A tryptophan on a beta strand, beside a helix rich in small nonpolar side chains, marked the site addressed on this pyridoxamine 5'-phosphate oxidase family protein from Kocuria.

The target sequence was: MTDQNPEPAAVLAAFVQRHPGGVLATHPAEGDFPEAAWVNLAVTGSGTIVFATDRRARKALNIGSRPEVSLVVVSGQGQEIQMEALARVLGGSEAEHAADALAIAHGESAEDPAYLCVVGLEPRWMRWVDVETSPPVMEENDL

The starting design, a minibinder of 75 residues, was: SDEDDSSKEVALIINTQIILRKIKIELKDMLKSDDISEEEKEVIEELLEIVKEFLEFLDDKLEEFVDELLKANGS

Predicted starting complex, target first:
């Protein structure tokens, strides 16, 4: 049974579940430019947004250096969520559950299992944009 | 504070989708078996269609939560 208005965090999880991929931006561990790359996303049964990468990849090294990230997820229909989050490398059973959610959503990872790194995102801020409405909708929420 | 009832409902929908996607994978794997009869293939294919329809229904419910955020802000 829901409230009258869904919580922003629940909406974020729902949108990512429906659109399980996006562009992750990270602070460079080396160099001057922000670094952006596509990531396949999943939402775990506990509601955590996750992705997997090779721990040697630039995005993993960047997160290890500085955990503040941003993510854009789009519907392809003019809807977009922008979020700011803290990234953390998952371990133990939490990592196993996240890897399972990713495999269910996207199939087996192409990553070398010896270097598999599963990252959870802890959202801190989001912006909802819908450019197909008139006027376009823009809404911001702290999380 | 008081509410994450919508968070609980979204979590329930997502967990149901996870289970249904696992079932879908298992049903597809069963279709690859050389050991199943034509009758069994037809049943599995019917089950796959039901699972697909239920996944679409649940996806529509998730869309409702996104739309409710828009309604709270725009209307």
């Amino acid at each position: 049974m829901t409230d009258q208005n869904p919580e922003p965090a629940a909406v974020l999880a729902a949108f990512v579940q429906r659109h399980p991929g996006g562009v992750l931006a990270t602070h460079p561990a080396e160099g001057d430019f922000p670094e952006a790359a596509w990531v396949n996303l999943a939402v775990t049964g506990s509601g955590t947004i996750v992705f997997a990468t090779d721990r040697r990849a630039r995005k993993a090294l960047n997160i290890g250096s500085r955990p503040e990230v941003s993510l854009v997820v789009v519907s392809g229909q003019g809807q977009e969520i922008q979020m700011e989050a803290l990234a953390r490398v998952l371990g133990g059973s939490e990592a196993e559950h996240a890897a399972d959610a990713l495999a269910i959503a996207h199939g087996e990872s192409a990553e070398d299992p010896a270097y598999l790194c599963v990252v959870g995102l802890e959202p801190r801020w989001m912006r909802w944009v819908d450019v197909e409405t008139s006027p376009p909708v823009m809404e911001e929420n702290d999380l | 504070s008081d509410e994450d009832d919508s968070s609980k409902e979204v979590a329930l929908i997502i967990n149901t989708q996870i289970i249904l996607r696992k079932i879908k994978i298992e049903l597809k794997d069963m279709l690859k078996s050389d050991d199943i009869s034509e009758e069994e293939k037809e049943v599995i294919e019917e089950l796959l269609e039901i699972v697909k329809e239920f996944l679409e229904f649940l996806d529509d419910k998730l869309e409702e939560f996104v739309d409710e955020l828009l309604k709270a802000n725009g209307s």

All structures and binding effects described here were computed, and experiments might show otherwise.

The binder laid two helices across the site. The first ran along target A10, A13 and Q17 toward D100 and I104, while the second passed from target R18 over A14 and V11 to the tryptophan, W128. Each round made one or more replacements in the template, the best binder found up to that point.

The first round replaced L with K at position 69, in the second helix, where the leucine had rested against target V11. The variant was predicted to perform better than the template and took its place. The lysine still touched V11, but also reached target P6 and formed a hydrogen bond to N5. Its hydrocarbon stem probably stood in for the leucine while its polar tip engaged the target's N-terminal loop.

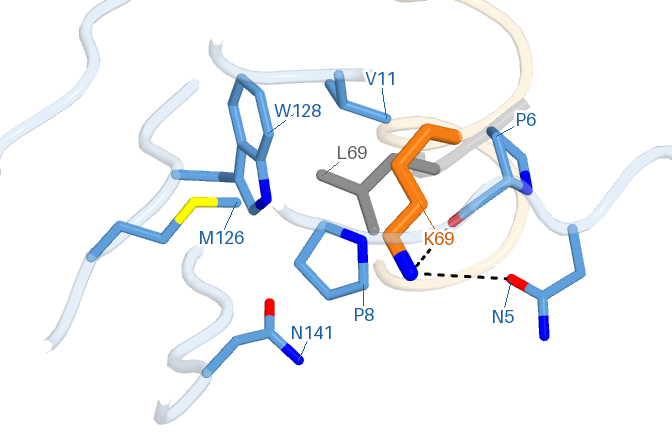
L to K at position 69, with the old side chain in gray, the new one in orange and target residues, including N5, P6 and V11, in blue. These views use one predicted model apiece and draw its polar contacts as dashes; some don't hold up in repeat predictions, and the text doesn't count them.

The second round combined V to I at position 66 with K to W at position 69. The valine had touched target A14, F15 and W128, and the lysine N5, P6 and V11. Modelled binding rose, and both replacements entered the template. I66 kept the valine's partners, while W69 lay against target E7, V11, W128, E139 and N141. A broad ring bridging the target's helix and strands was a plausible source of the gain, although the larger side chain at 66 may also have contributed.

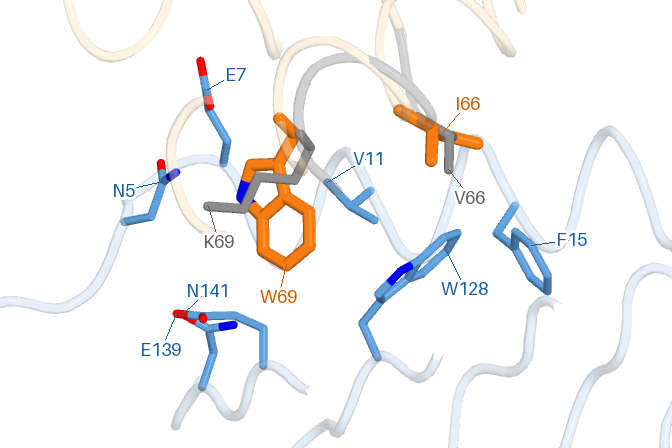
K to W at position 69 and V to I at position 66, among target residues including V11, F15, W128 and E139.

The third round changed L to V at position 62, where the second helix met target A14, Q17 and R18. This was predicted to be severely detrimental to binding, and the leucine stayed. The variant could not be placed reliably on the target. Valine is shorter and less suited to helices, so it may have left a gap over A14 or unsettled the binder itself.

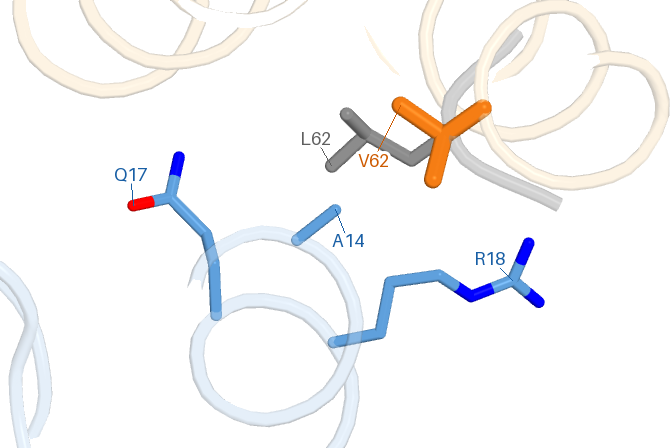
L to V at position 62, beside target A14, Q17 and R18.

In the fourth round, the first helix received S to V at position 7 and I to K at position 25. The serine had only grazed target P6, E7 and A10, and the isoleucine had brushed I104. The computed effect on binding was negative, so neither was kept. V7 settled against target A10 and K25 found no lasting partner, while binder W69 lost its contact with target E7. Giving up a nonpolar neighbor of I104 may have hurt, but the two replacements could not be judged separately.

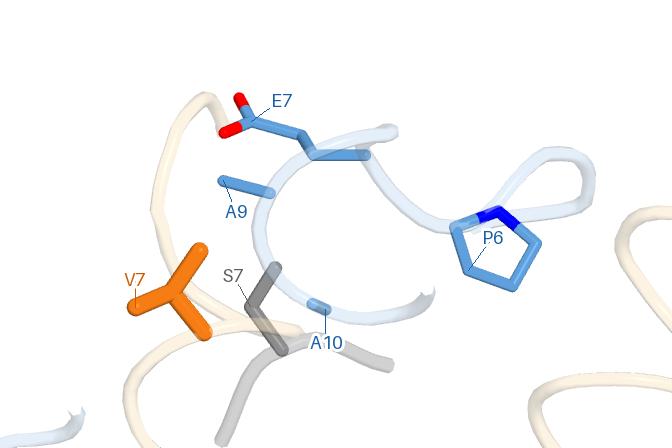
S to V at position 7, near target P6, E7, A9 and A10.

The fifth round paired I to K at position 25, again at the fringe of target I104, with E to H at position 63, where the glutamate had formed a salt bridge to target R18. In the prediction, this variant performed worse than the template and was set aside. H63 still leaned on R18 but lacked the salt bridge, and K25 again went unpartnered. The lost charge pair was a reasonable explanation, though the lysine shared with the previous round was also suspect.

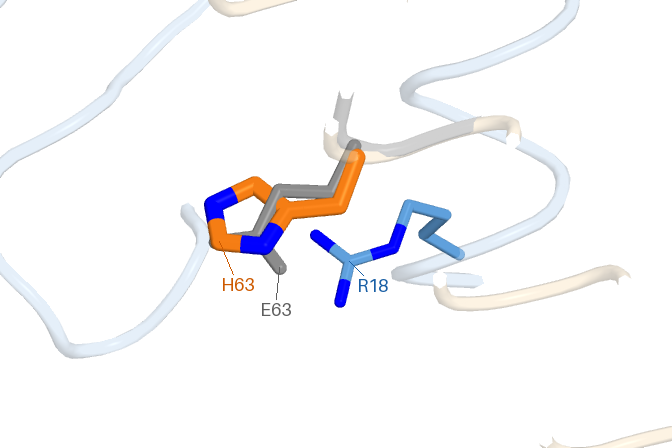
E to H at position 63, next to target R18.

The sixth round made D to S at position 59 and N to F at position 73, at opposite ends of the second helix's contact face. The aspartate had held target R18 through a salt bridge and a backbone hydrogen bond; the asparagine had hydrogen-bonded to target N5 and touched E139. Predicted binding dropped sharply, and the template stood. No dependable complex emerged to show why. Serine may have been too short to support R18, or phenylalanine too bulky and nonpolar for its surroundings.

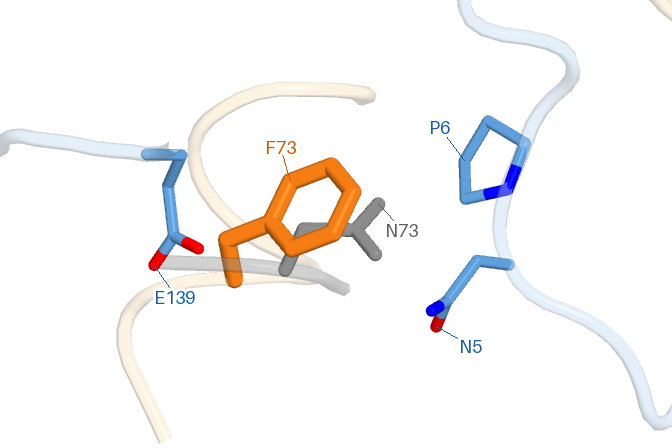
N to F at position 73, with target N5, P6 and E139.

The seventh round replaced Q with S at position 17 of the first helix, where the glutamine had formed a hydrogen bond to the target's own Q17. The replacement was predicted to harm binding and was discarded. The serine scarcely reached the target glutamine, suggesting that this position needed length as well as a polar group.

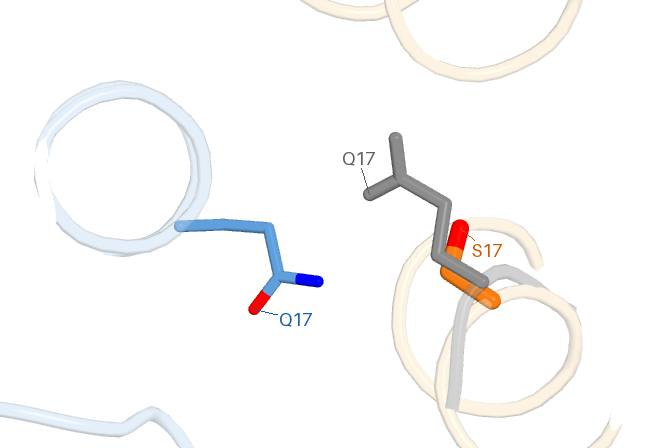
Q to S at binder position 17, opposite target Q17.

The eighth round changed D to T at position 2, in the binder's opening loop, which had no persistent contact with the target there. The computed effect was neutral, and the template was retained. The threonine likewise stayed clear of the interface, which probably explained why losing the charge mattered so little.

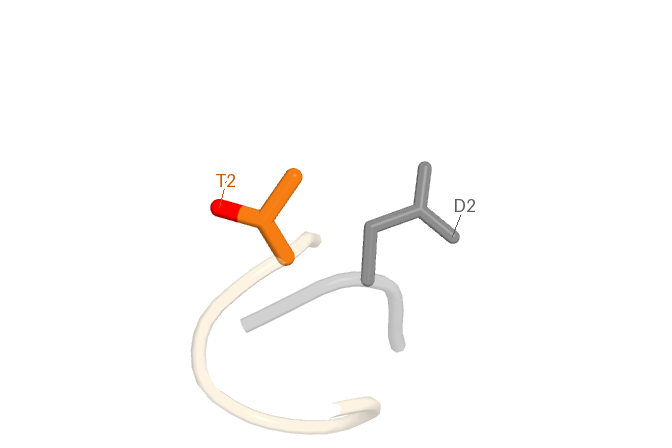
D to T at position 2, with the old binder overlaid on the new pose and no target residue near enough to draw.

The ninth round brought R to K at position 21 and F to V at position 65. The arginine had lain against target I104, and the phenylalanine against E7, A10 and V11. The variant was predicted to outperform the template and succeeded it. K21 preserved the I104 contact, and V65 touched target P6. Binder S6 also gained contact with P6 and a hydrogen bond to the backbone of target E7. Removing the ring may have let the target's N-terminal loop nestle between the binder helices, but a contribution from K21 could not be excluded.

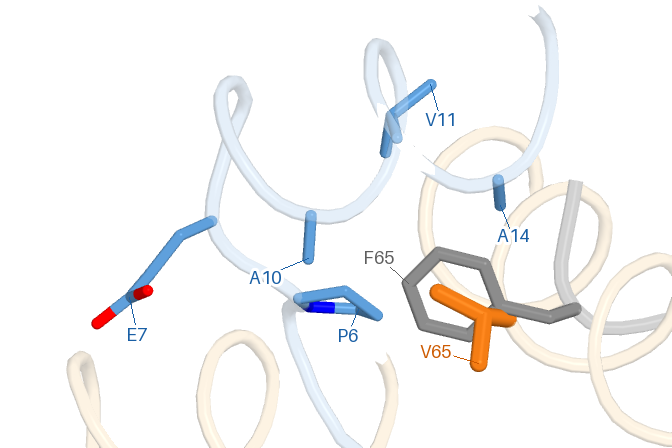
F to V at position 65, near target P6, E7, A10, V11 and A14.

The tenth round combined S to Q at position 6, L to S at position 62 and I to M at position 66. The serine had engaged target P6 and E7, the leucine A14, Q17 and R18, and the isoleucine A14, F15 and W128. Modelled binding fell steeply, and none was carried forward. The binder's placement became uncertain, as it had with valine at 62. That parallel pointed to the loss of the leucine, without clearing the other replacements.

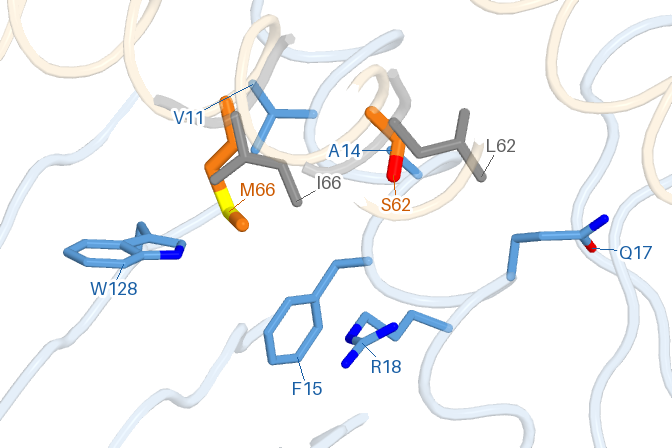
I to M at position 66 and L to S at position 62, facing target residues including A14, F15, R18 and W128.

The eleventh round replaced A with L at position 72, late in the second helix, where the alanine had touched target N5. This was predicted to be detrimental, so the alanine remained. The leucine touched the same residue, and the contacts offered no clear cause. Possibly the polar loop had little use for extra nonpolar bulk.

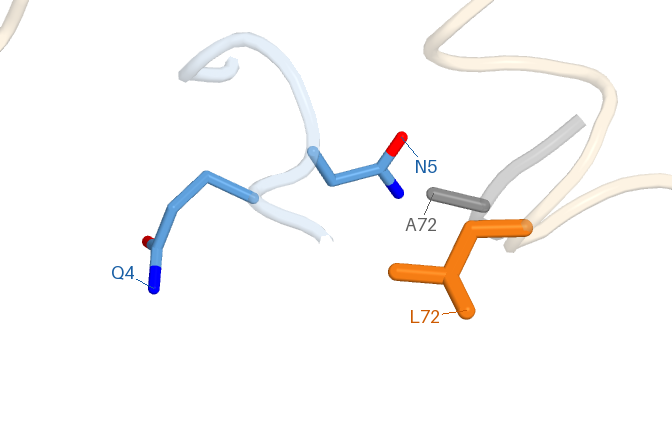
A to L at position 72, beside target Q4 and N5.

The twelfth round made S to L at position 1, A to L at position 11 and L to K at position 70. The serine had been free of the target, the alanine had skimmed G45, and the leucine had rested on W128. The predicted effect was positive, and all three joined the template. L1 remained free, L11 lightly brushed target G45, S46 and G47, and K70 added target Q79 while keeping W128. A lysine can lay its stem along a ring and present its tip to a polar neighbor, which may have helped, though it was never tested alone.

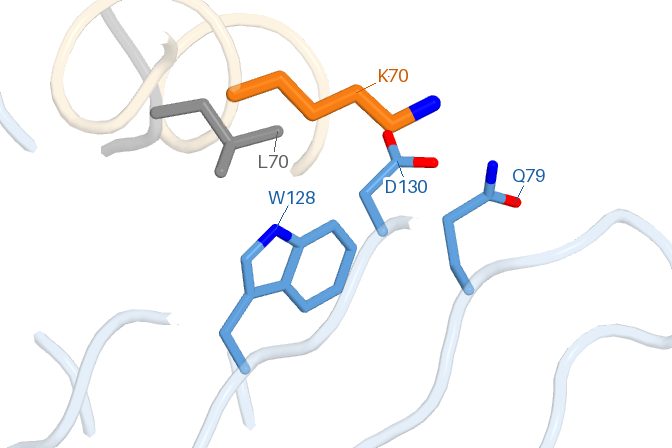
L to K at position 70, with target Q79, W128 and D130.

The thirteenth round introduced E to R at position 3 and I to M at position 14, both in the first helix. The glutamate had made glancing contact with target E7, while the isoleucine had sat among A13, Q17 and V43. The variant was computed to perform far worse than the template and was dropped. R3 had no stable partner and M14 kept the same neighbors, so the contacts did not explain so large a loss. Flexible methionine may have fitted less snugly than branched isoleucine.

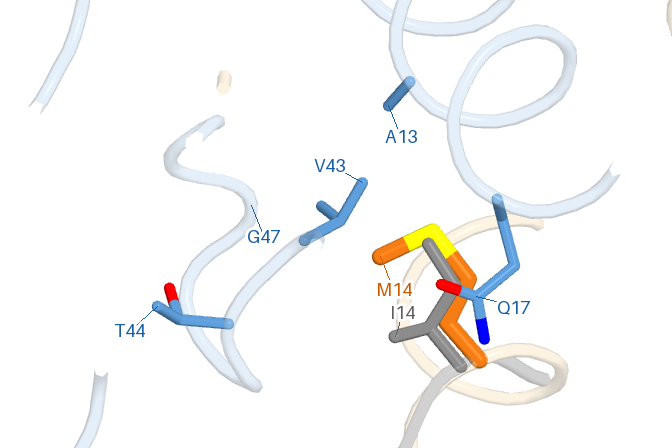
I to M at position 14, among target residues including A13, Q17 and V43.

The fourteenth round tried E to A at position 3, S to Q at position 6 and E to I at position 68. All faced the target's N-terminal loop: E3 had grazed its E7, S6 had engaged its P6 and E7, and E68 had touched its P6. Predicted binding held steady, leaving the template unchanged. A3 met target E7, Q6 and I68 both touched P6, and Q6 hydrogen-bonded to the backbone of target Q4. Any gain may have been offset as binder V10 parted from target A10, and binder I66 from W128.

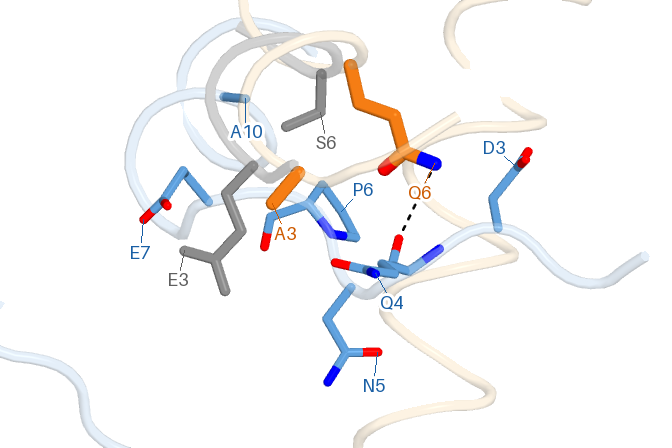
S to Q at position 6 and E to A at position 3, along target residues including Q4, P6 and E7.

The fifteenth round joined V to K at position 10 with W to M at position 69. The valine had covered target A10 and A14, and the tryptophan by then spanned P6, P8, V11, M126, W128 and E139. The pair was predicted to be highly detrimental and was rejected. No trustworthy bound arrangement was found. Placing a charge over the alanines and removing the broad ring were both plausible causes.

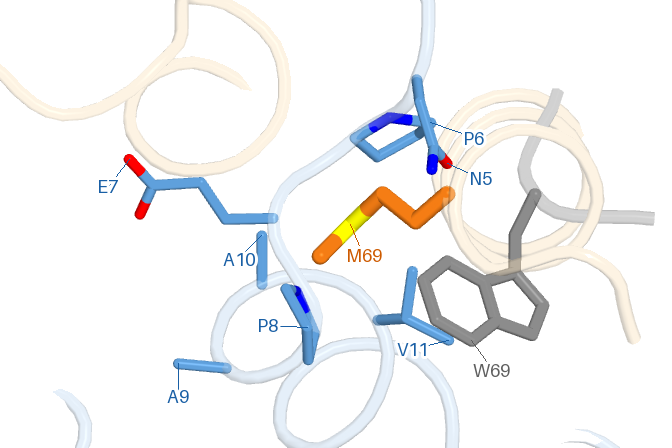
W to M at position 69, with the variant overlaid on the earlier design's pose beside target N5 through V11.

The sixteenth round made D to N at position 59 and N to S at position 73, where the old residues had formed a salt bridge to target R18 and touched target E139, respectively. The modelled effect was neutral, and neither was adopted. N59 still lay against R18, and S73 kept E139 while hydrogen-bonding to W128, although binder I66 lost W128 and binder W69 lost E139. The salt bridge at 59 thus appeared dispensable, unless the new hydrogen bond had compensated for it.

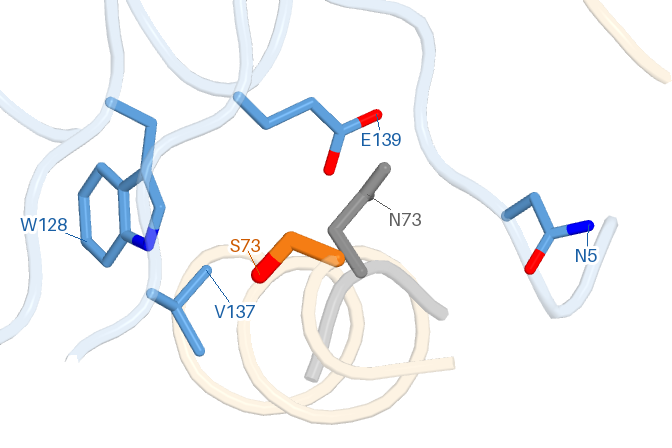
N to S at position 73, near target N5, W128, V137 and E139.

The seventeenth round tested S to Q at position 6 alone, where the serine had touched target P6 and hydrogen-bonded to the backbone of E7. The variant was predicted to perform on par with the template, which was kept. The glutamine preserved both interactions and reached target A10, while binder V10 lost that same contact. Either polar side chain seemed adequate, making this replacement an unlikely sole cause of the fall in the tenth round.

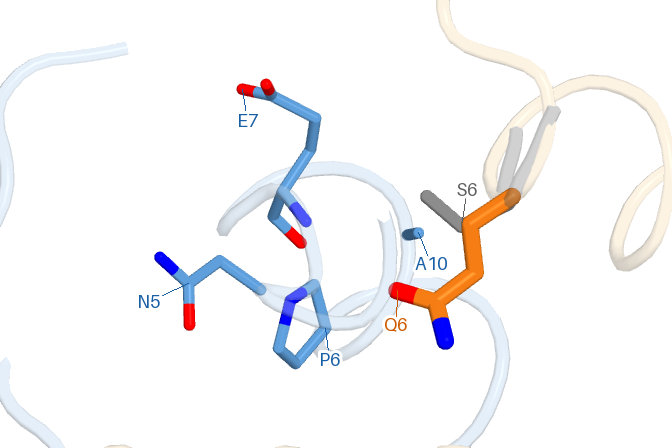
S to Q at position 6, beside target N5, P6, E7 and A10.

The eighteenth round changed N to D at position 73, where the asparagine had rested against target E139. Computed binding dropped, and the asparagine stayed. The aspartate kept the contact but brought a negative charge close to the glutamate. Since asparagine and aspartate are nearly alike in shape, repulsion was the likely reason.

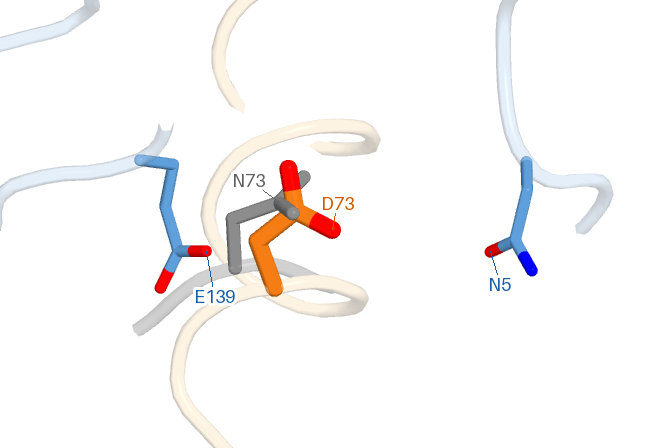
N to D at position 73, with target N5 and E139.

The best design overall was the template established in the twelfth round: LDEDDSSKEVLLIINTQIILKKIKIELKDMLKSDDISEEEKEVIEELLEIVKEFLEFLDDKLEEVIDEWKKANGS

It was predicted to bind far better than the starting design, with a confidently modelled interface. It carried S to L at position 1, A to L at 11, R to K at 21, F to V at 65, V to I at 66, L to W at 69 and L to K at 70.

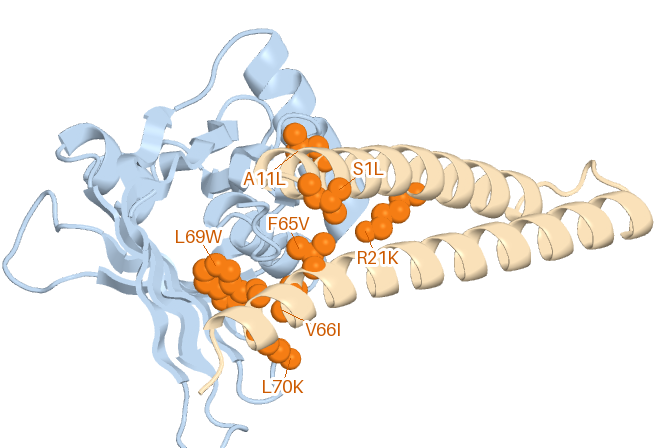
The whole final complex, with the target in pale blue, the binder in pale orange and side chains that differ from the start as orange spheres.

Taken together, the predictions favored a binder that covered the target helix from A10 to R18 with nonpolar side chains: valine at 10, isoleucine at 14 and 66, and leucine at 62, the last supported by a single replacement. Around target W128 they favored a broad aromatic ring at 69 and lysine at 70, with a modest side chain at 65 beside target P6, though each arrived with other changes. The preferred polar residues were a long hydrogen-bonding side chain at 17 and probably glutamate at 63, opposite target R18. Binder N15 and K22, partners of target G45 and D100, went untested, while positions 2 and 6 tolerated the polar alternatives tried.

The predictions disfavored shortening the side chain at 17 or 62, adding bulk at 72, and placing a negative charge at 73 beside target E139. On the less certain evidence of combined replacements, they also argued against lysine at 10 or 25, methionine at 14 or 69, and phenylalanine at 73.